Engineer: The target is a toxin from Hyphomicrobiales, and the sequence may be one domain of it. The binder is an antibody Fv.

Target: MALRLTRQAEQDLDDIYVDSAGQFGLRQAAHYGDSLDACLNLLATHPFMARERTELTGSVRVHAHGSHLVVYEIERGDVVVLRVLHQRCDWEGMI

Starting binder: VH: QVQLKQSGPGLVQPSQSLSITCTVSGFTRTGPSAHWVRQSPGKGLEWLGVIWSDGDTDYNTPFTSRLSINKDNSKSQVFFKMNSLQSNDTAIYYCARGKGFSAKALAYWGQGTLVTVSA VL: DILLTQSPVILSVSPGERVSFSCRASQSILVRLHWYQQRTNGSPRLLIKYAAILASGIPSRFSGSGSGTDFTLSINSVESEDIADYYCQQHNGTSATFGAGTKLELK

Co-folded model of the target and the binder:
């Protein structure tokens, strides 16, 4: 299965690096970024590890990693990451 | 391990179009995405545009009317086309991409394609 | 448009000296600033991402600092292989620009 990120998901990841650097310093931001990259690769190999959320728009899947939620769908065998959002924001309104 | 290989013509006549293909090889789980950057003695490094892994594009403002970037995910290829070349478009053209899912720090670069637009 | 101004244009140093490269942005880019090395006849090589994070495979003599508008790349002991041009690059959501570069040469 291939992994694809939407333009917005790529922007979400960039913002996470920058916000983490501001709050915790660049060393911690780099470590968190590496762990998040590893999480995305894990989802590509185990796309069904998060249940389908039929109660949400588009029947997306949501996987928690650290302080963030990876919102994705499976499209024709590919994992499509739609958003990577902070778990304490109003993330359901943003998908 | 990841490599970007560029192909395309080196000599172009004025007002003609430039086409360069960037082929991504090595292990990658994402579909091909690429930034395009050129380098000339007069203007140094100039970012031209990007195609994202979802197929959306963004072009640098001066090039929006004559630049087209496309891709073929099944072949891991990105296609750069620029129309209406003039002598000041003579440059080395690069494709480049990020490492992992951070797409904006350009960790991988093609070998460059020298494009000469005859005067 | 965000402009990047690199200074000086040329740095001339002896091997073993510490050297610093300056990049200034026309408005705040937080830490969205990357540094590249380009040797003669080579493609650019990523050195530093997000102002201060060392890219994979880059020697520890390279370091970066700064945020907002003022950024510095440093080499704490210059080696002959470091002779190259150095560029900063910013990204602002959808677009990117590069500085004009600083040439590092040996005396």
């Amino acid at each position: 299965m291939a992994l694809r990120l939407t333009r917005q998901a790529e922007q979400d990841l960039d913002d996470i690096y920058v916000d983490s650097a501001g709050q915790f310093g660049l060393r911690q931001a780099a470590h968190y970024g590496d762990s998040l990259d590893a999480c995305l690769n894990l989802l590509a190999t185990h796309p069904f590890m998060a249940r389908e959320r039929t109660e949400l728009t588009g029947s997306v899947r949501v996987h928690a990693h650290g302080s963030h939620l990876v919102v994705y769908e499976i499209e024709r065998g590919d994992v499509v990451v739609l958003r990577v959002l902070h778990q304490r924001c109003d993330w359901e309104g943003m998908i | 391990q990841v490599q970007l290989k560029q192909s395309g013509p080196g000599l172009v006549q004025p007002s003609q179009s430039l086409s360069i293909t960037c082929t991504v090889s090595g292990f990658t789980r994402t579909g091909p995405s690429a930034h395009w950057v050129r380098q000339s003695p007069g203007k140094g490094l100039e970012w031209l545009g990007v195609i994202w892994s979802d197929g959306d594009t963004d072009y640098n403002t001066p090039f929006t009317s004559r630049l087209s970037i496309n891709k073929d995910n099944s072949k891991s290829q990105v296609f750069f086309k620029m129309n209406s070349l003039q002598s000041n478009d003579t440059a080395i053209y690069y494709c480049a991409r990020g490492k992992g899912f951070s797409a904006k720090a350009l960790a991988y670069w093609g070998q460059g394609t020298l494009v000469t637009v005859s005067a | 448009d965000i402009l990047l101004t690199q200074s000086p244009v040329i740095l001339s140093v002896s091997p073993g000296e510490r050297v610093s490269f300056s990049c200034r942005a026309s408005q705040s880019i937080l830490v969205r600033l990357h540094w590249y090395q380009q040797r003669t006849n080579g493609s650019p090589r990523l050195l530093i991402k997000y102002a201060a994070i060392l890219a994979s495979g880059i020697p520890s003599r390279f370091s970066g600092s700064g945020s907002g508008t003022d950024f510095t790349l440093s080499i704490n002991s210059v080696e002959s292989e470091d002779i190259a041009d150095y560029y900063c690059q910013q990204h602002n959501g959808t677009s990117a620009t590069f500085g004009a570069g600083t040439k590092l040469e040996l005396k």

Analyst: Every structure and every effect on binding discussed here is computed, read from how a structure prediction model scores the interface, and none is measured.

Engineer: Numbering runs straight along each chain. Is predicted binding better after heavy-chain p.Phe101Leu, in CDR-H3, or not?

Analyst: Not better; it's worse, so the starting design stays the current lead. Phe101 lies against the toxin's Leu3, Leu5, Asp37, Leu40 and Asn41. The model can't settle on a placement for Leu101, so its contacts can't be read. A likely reason is that leucine is smaller and lacks the flat aromatic ring that covers this largely greasy patch.

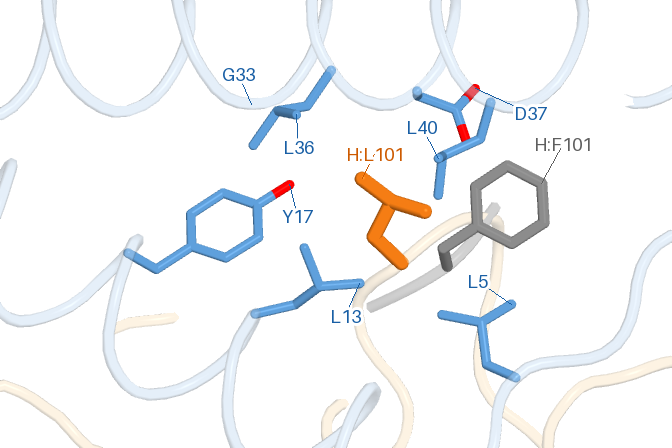
Close-up of heavy-chain p.Phe101Leu, with the old side chain in gray, the new one in orange and toxin residues, including Leu5, Asp37 and Leu40, in blue. In every panel, a dashed line is a polar contact in that particular model; the text goes by what most predictions agree on, which may be fewer bonds.

Engineer: Does heavy-chain p.Lys104Arg, also in CDR-H3, hurt the binder's predicted binding?

Analyst: No, it helps, and this mutant becomes the current lead. Lys104 makes a hydrogen bond to the toxin's Gln11. Arg104 keeps that bond and adds salt bridges with the toxin's Glu10 and Asp14, while neighboring heavy-chain Ala103 now touches Glu10 too. Both side chains are positive, so the gain probably comes from arginine's larger, flatter charged group, which can engage several partners at once on this acidic surface.

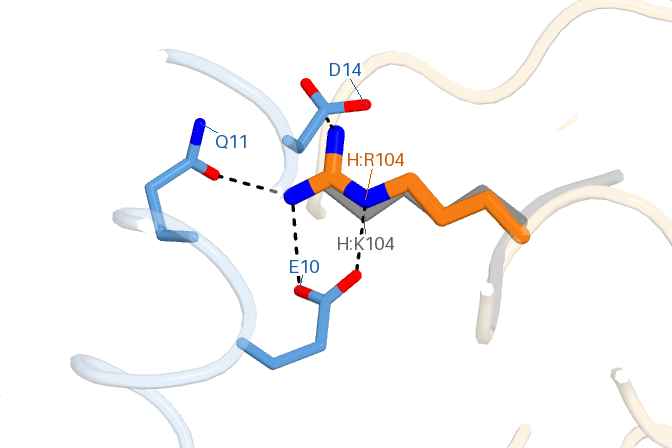
Close-up of heavy-chain p.Lys104Arg with the toxin's Glu10, Gln11 and Asp14.

Engineer: Quick sanity check on heavy-chain p.Ala103Val, right beside that arginine: predicted gain, loss, or wash?

Analyst: Loss, and a large one; the current lead stands. Alanine and valine both touch the toxin's Glu10, so the direct contact survives. What disappears is the salt bridge between heavy-chain Arg104 and Glu10. New contacts from heavy-chain Phe101 to the toxin's Leu13 and from light-chain Tyr50 to Asp14 don't make up for it. Valine's extra bulk may be disturbing its neighbor.

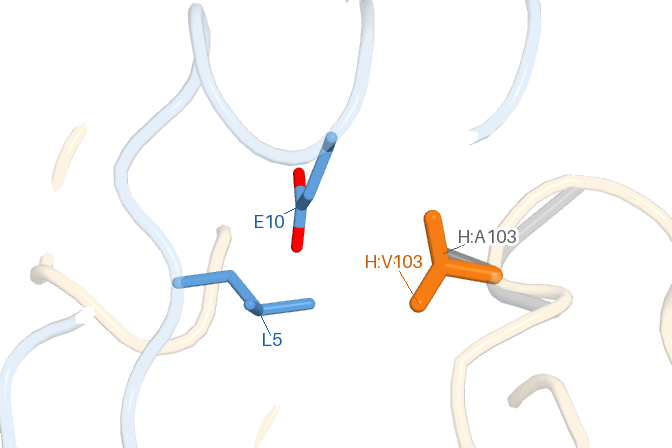
Close-up of heavy-chain p.Ala103Val with the toxin's Leu5 and Glu10.

Engineer: Could heavy-chain p.Ser53Ala, in CDR-H2, give the binder a tighter predicted hold on the target?

Analyst: No, the hold stays similar, and the mutation isn't kept. The Ser53 side chain hydrogen-bonds to the backbone of the toxin's Leu5. Alanine can't do that, and only grazes Arg4 and Leu5. Since losing the bond changes so little, it is probably worth little here.

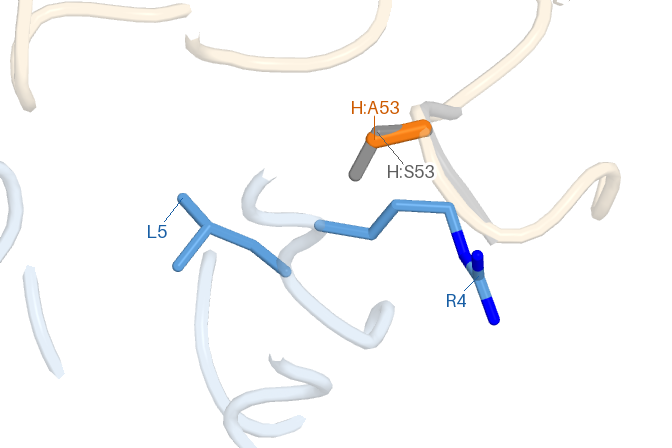
Close-up of heavy-chain p.Ser53Ala with the toxin's Arg4 and Leu5.

Engineer: If we swap in the heavy-chain p.Asp58Glu variant, does the model have the binder holding onto the target any differently?

Analyst: Yes, it loses hold, so Asp58 stays. Both acids form a salt bridge with the toxin's Arg7, and glutamate even touches it more broadly. Elsewhere, though, heavy-chain Arg29 loses its contact with Ala44, Ser53 its bond to Leu5, and Arg104 its packing on Asp14; Phe101 gains Leu13. The charge is unchanged, so glutamate's extra length is the likelier problem.

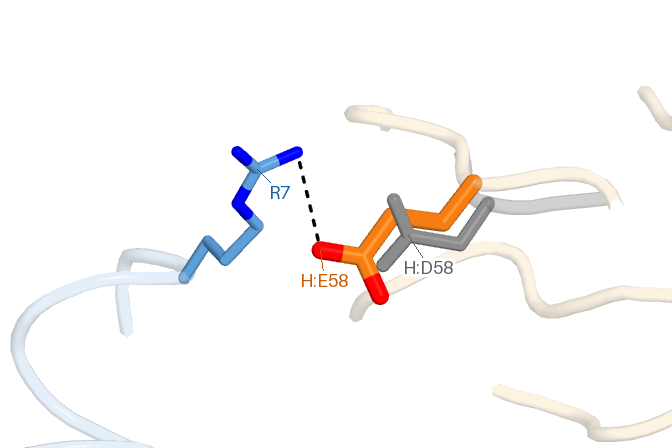
Close-up of heavy-chain p.Asp58Glu with the toxin's Arg7.

Engineer: True or false: light-chain p.Tyr50Val, in CDR-L2, makes the binder a weaker predicted binder of the target.

Analyst: True, it becomes much weaker, and the current lead is unchanged. Tyr50 hydrogen-bonds to the toxin's Asp14 and lies against Tyr17 and Val18. Valine's position is too uncertain in the model to read any contacts. Still, its side chain has neither a hydroxyl nor a ring, so it probably can't replace either half of tyrosine's role.

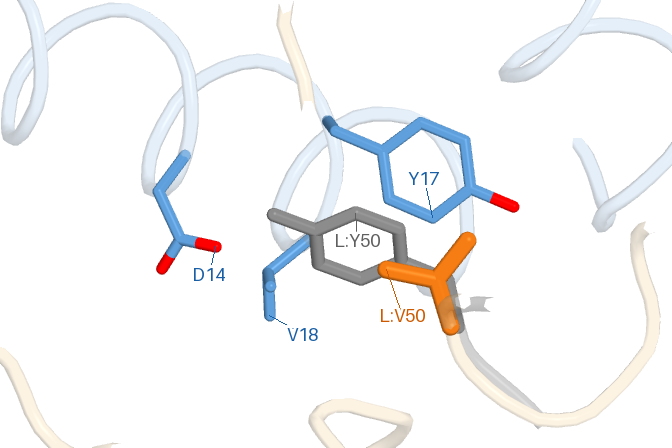
Close-up of light-chain p.Tyr50Val with the toxin's Asp14, Tyr17 and Val18.

Engineer: Back to heavy-chain position 53. Is predicted binding better after p.Ser53Gly, or not?

Analyst: Better, yes, and this mutant is the new current lead. The serine side chain's bond to Leu5 gives way to hydrogen bonds from the Gly53 backbone to the toxin's Arg4 and to the backbone of Leu5. Heavy-chain Ser33 also gains hydrogen bonds to Glu10, and Trp52 reaches Thr6. In exchange, Asp54 loses its bond to the Arg7 backbone, and Phe101 its contacts with Leu3 and Leu5. Having no side chain probably lets the loop's backbone meet the toxin directly.

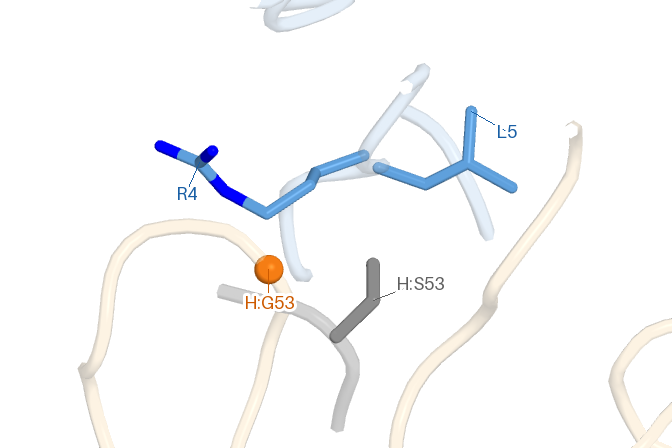
Close-up of heavy-chain p.Ser53Gly with the toxin's Arg4 and Leu5.

Engineer: Does heavy-chain p.Thr30Gly, in CDR-H1, hurt the binder's predicted binding?

Analyst: No, binding is essentially unchanged, so Thr30 stays. Threonine only skims the toxin's Leu3 and Asn41, and glycine only skims Leu3. With so little contact at the outset, there is probably little to lose.

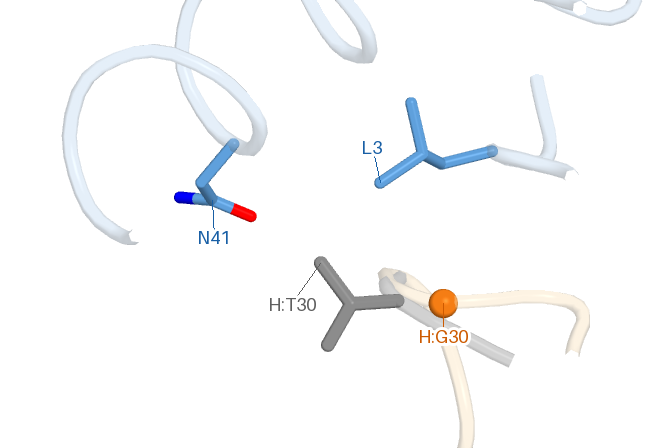
Close-up of heavy-chain p.Thr30Gly with the toxin's Leu3 and Asn41.

Engineer: Quick sanity check on heavy-chain p.Thr57Tyr, in CDR-H2: predicted gain, loss, or wash?

Analyst: Wash, and the current lead stands. Thr57 has only a faint contact with the toxin's Arg7, and Tyr57 does no better despite its much larger side chain. Light-chain His91 loses its packing on Asp14, with no visible penalty. The added ring probably finds nothing on the toxin to cover.

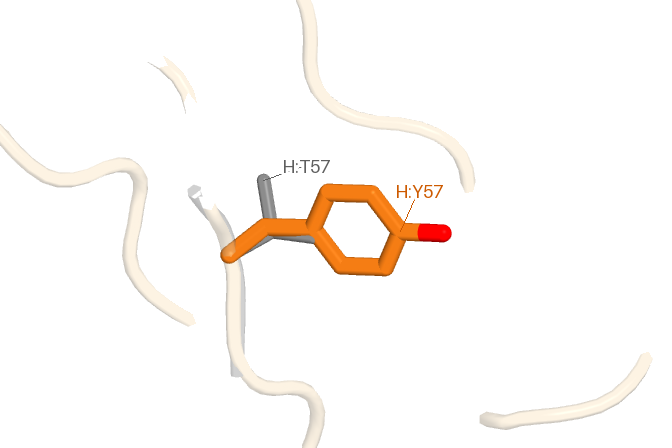
Close-up of heavy-chain p.Thr57Tyr, where no toxin residue is close enough to be drawn.

Engineer: Could heavy-chain p.Gly100Lys, next to Phe101, give the binder a tighter predicted hold on the target?

Analyst: No, the hold stays similar, and Gly100 remains. Glycine scarcely meets the toxin's Asp37. Lysine lies along Leu3, Leu5 and Leu40 and hydrogen-bonds to Asn41, which looks like an improvement. But the Phe101 backbone loses its hydrogen bond to Asp37, and the gains and that loss may cancel out.

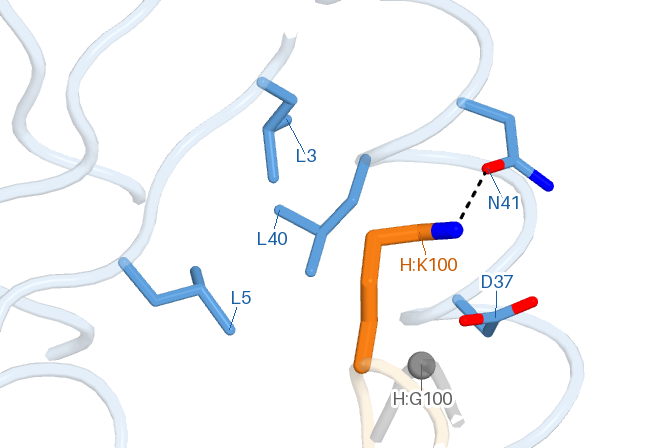
Close-up of heavy-chain p.Gly100Lys with toxin residues including Leu3, Asp37 and Asn41.

Engineer: If we swap in the light-chain p.His91Asn variant, in CDR-L3, does the model have the binder holding onto the target any differently?

Analyst: Not really; same as before, so His91 stays. Histidine hydrogen-bonds to the toxin's Asp14 and rests on it, whereas asparagine makes no steady contact. Light-chain Thr94 also comes away from Arg7. Meanwhile heavy-chain Arg104 picks up a hydrogen bond to Gln11 and packs against both Gln11 and Asp14, which may compensate.

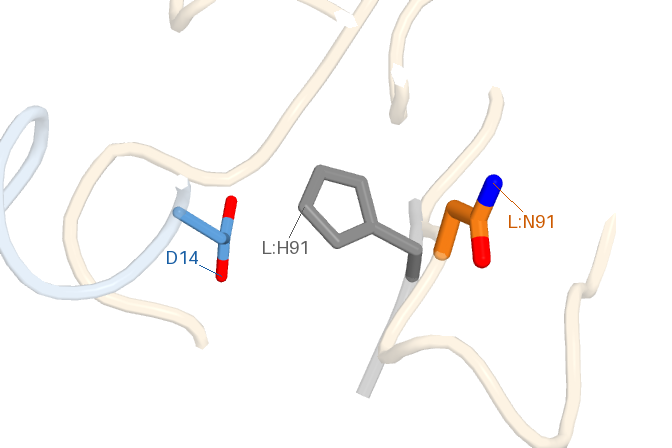
Close-up of light-chain p.His91Asn with the toxin's Asp14.

Engineer: True or false: heavy-chain p.Gly53Val makes the binder a weaker predicted binder of the target.

Analyst: True, it becomes far weaker, and Gly53 stays. Glycine's backbone bonds to the toxin's Arg4 and Leu5 are what is at stake. The model gives valine no dependable position, so the new contacts can't be described. The likeliest reason is that a bulky side chain doesn't fit where the backbone sits so close to the toxin.

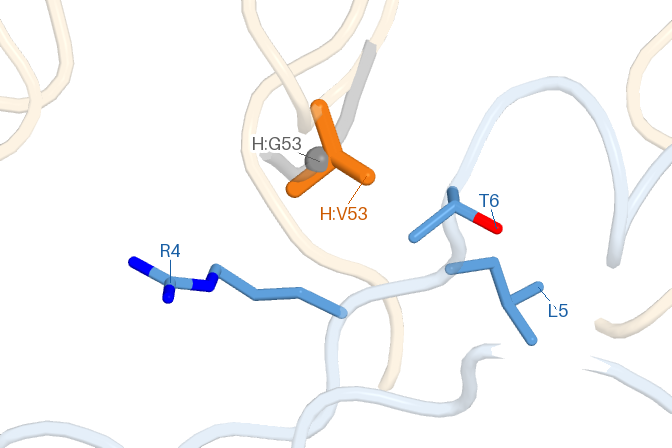
Close-up of heavy-chain p.Gly53Val with the toxin's Arg4, Leu5 and Thr6.

Engineer: Is predicted binding better after light-chain p.Ile53Leu, in CDR-L2, or not?

Analyst: Better, yes, and the mutation is carried into a new current lead. Isoleucine touches the toxin's Tyr17 and Leu26, while leucine sits against Ala30 instead. Heavy-chain Phe101 also loses its contact with Leu13. Both side chains are greasy and equal in size, differing only in shape, and the listed contacts don't explain the gain.

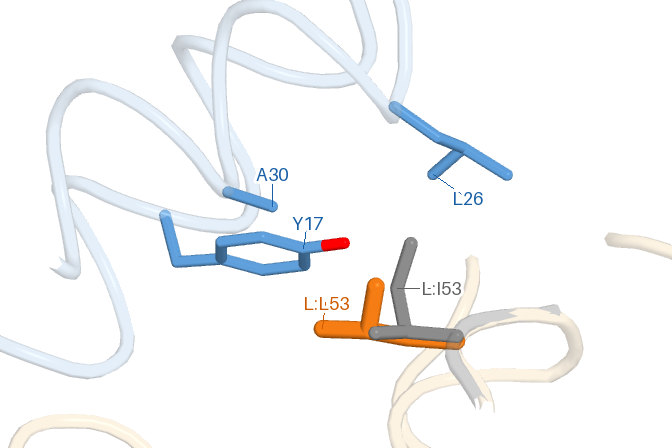
Close-up of light-chain p.Ile53Leu with the toxin's Tyr17, Leu26 and Ala30.

Engineer: Does heavy-chain p.Gly31Ala, in CDR-H1, hurt the binder's predicted binding?

Analyst: No, binding is essentially unchanged, and the current lead keeps Gly31. Either residue makes a backbone-to-backbone hydrogen bond with the toxin's Leu3, and with alanine, heavy-chain Arg29 makes one too. The small added methyl seems to be tolerated because the backbone contact survives.

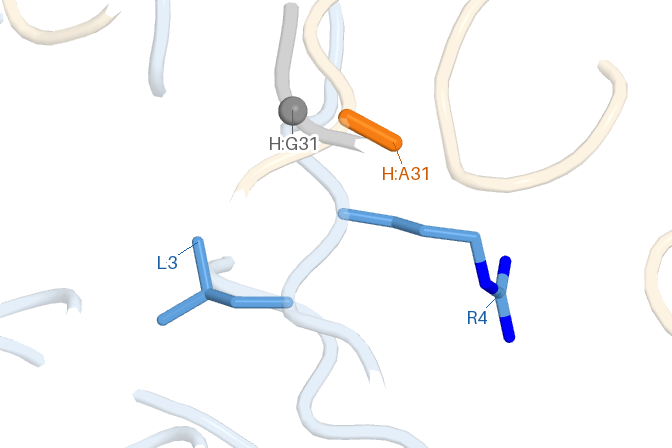
Close-up of heavy-chain p.Gly31Ala with the toxin's Leu3 and Arg4.

Engineer: Quick sanity check on heavy-chain p.Gly53Ala: predicted gain, loss, or wash?

Analyst: Loss, a large one, so Gly53 stays. Alanine loses the backbone hydrogen bonds to the toxin's Arg4 and Leu5 and merely brushes both. Heavy-chain Asn73 also lets go of Arg4. Heavy-chain Lys71 is no longer close to that like-charged arginine, which should help, and Phe101 gains Leu13, but neither rescues it. Even one methyl group is apparently too much here.

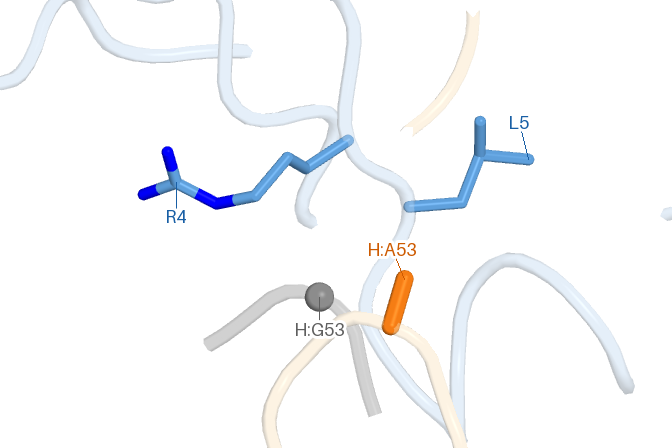
Close-up of heavy-chain p.Gly53Ala with the toxin's Arg4 and Leu5.

Engineer: Which design ends up best?

Analyst: The one carrying heavy-chain p.Lys104Arg and p.Ser53Gly with light-chain p.Ile53Leu. It is predicted to bind far better than the starting design, and the model is confident in its interface.

Final binder: VH: QVQLKQSGPGLVQPSQSLSITCTVSGFTRTGPSAHWVRQSPGKGLEWLGVIWGDGDTDYNTPFTSRLSINKDNSKSQVFFKMNSLQSNDTAIYYCARGKGFSARALAYWGQGTLVTVSA VL: DILLTQSPVILSVSPGERVSFSCRASQSILVRLHWYQQRTNGSPRLLIKYAALLASGIPSRFSGSGSGTDFTLSINSVESEDIADYYCQQHNGTSATFGAGTKLELK

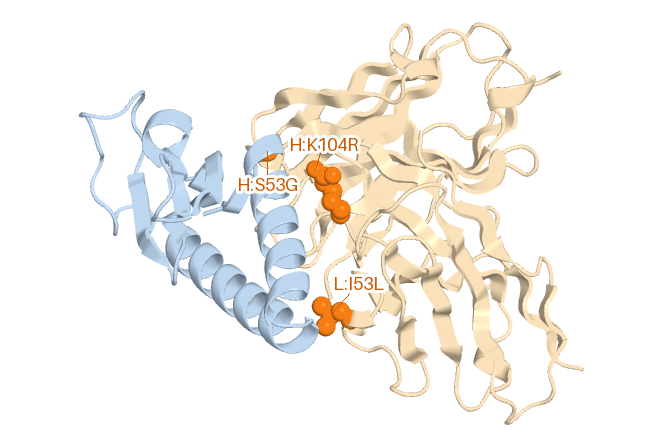
The whole final complex, with the toxin in pale blue, the binder in pale orange and the side chains that differ from the start as orange spheres.

Engineer: So what does this target want from a binder?

Analyst: The predictions favor matching its charges and keeping bulk out of the tight spots. Around the toxin's Glu10 and Asp14, they favor arginine at heavy-chain 104, with a small alanine beside it at 103. Light-chain 50 wants tyrosine, which offers both a ring and a hydroxyl near Asp14, Tyr17 and Val18. Heavy-chain 101 wants a large aromatic; leucine falls short.

On the toxin's Arg4 to Arg7 stretch, heavy-chain 53 wants glycine. Serine and alanine look alike there, but once glycine's backbone bonds are in place, adding back even a methyl is costly. Heavy-chain 58 wants aspartate facing Arg7, not the longer glutamate. Heavy-chain Asp56 and light-chain Arg32 also form salt bridges, with Arg7 and with the Asp14 and Asp15 pair, but neither is tested. Light-chain 53 prefers leucine to isoleucine, for reasons that remain unclear.

The changes tried at heavy-chain 30, 31, 57 and 100 and at light-chain 91 barely matter. Position 100 carries a warning: new contacts alone don't guarantee a better predicted binder. What to avoid is bulk at heavy-chain 53 or 103, and trading away the aromatic residues at heavy-chain 101 or light-chain 50.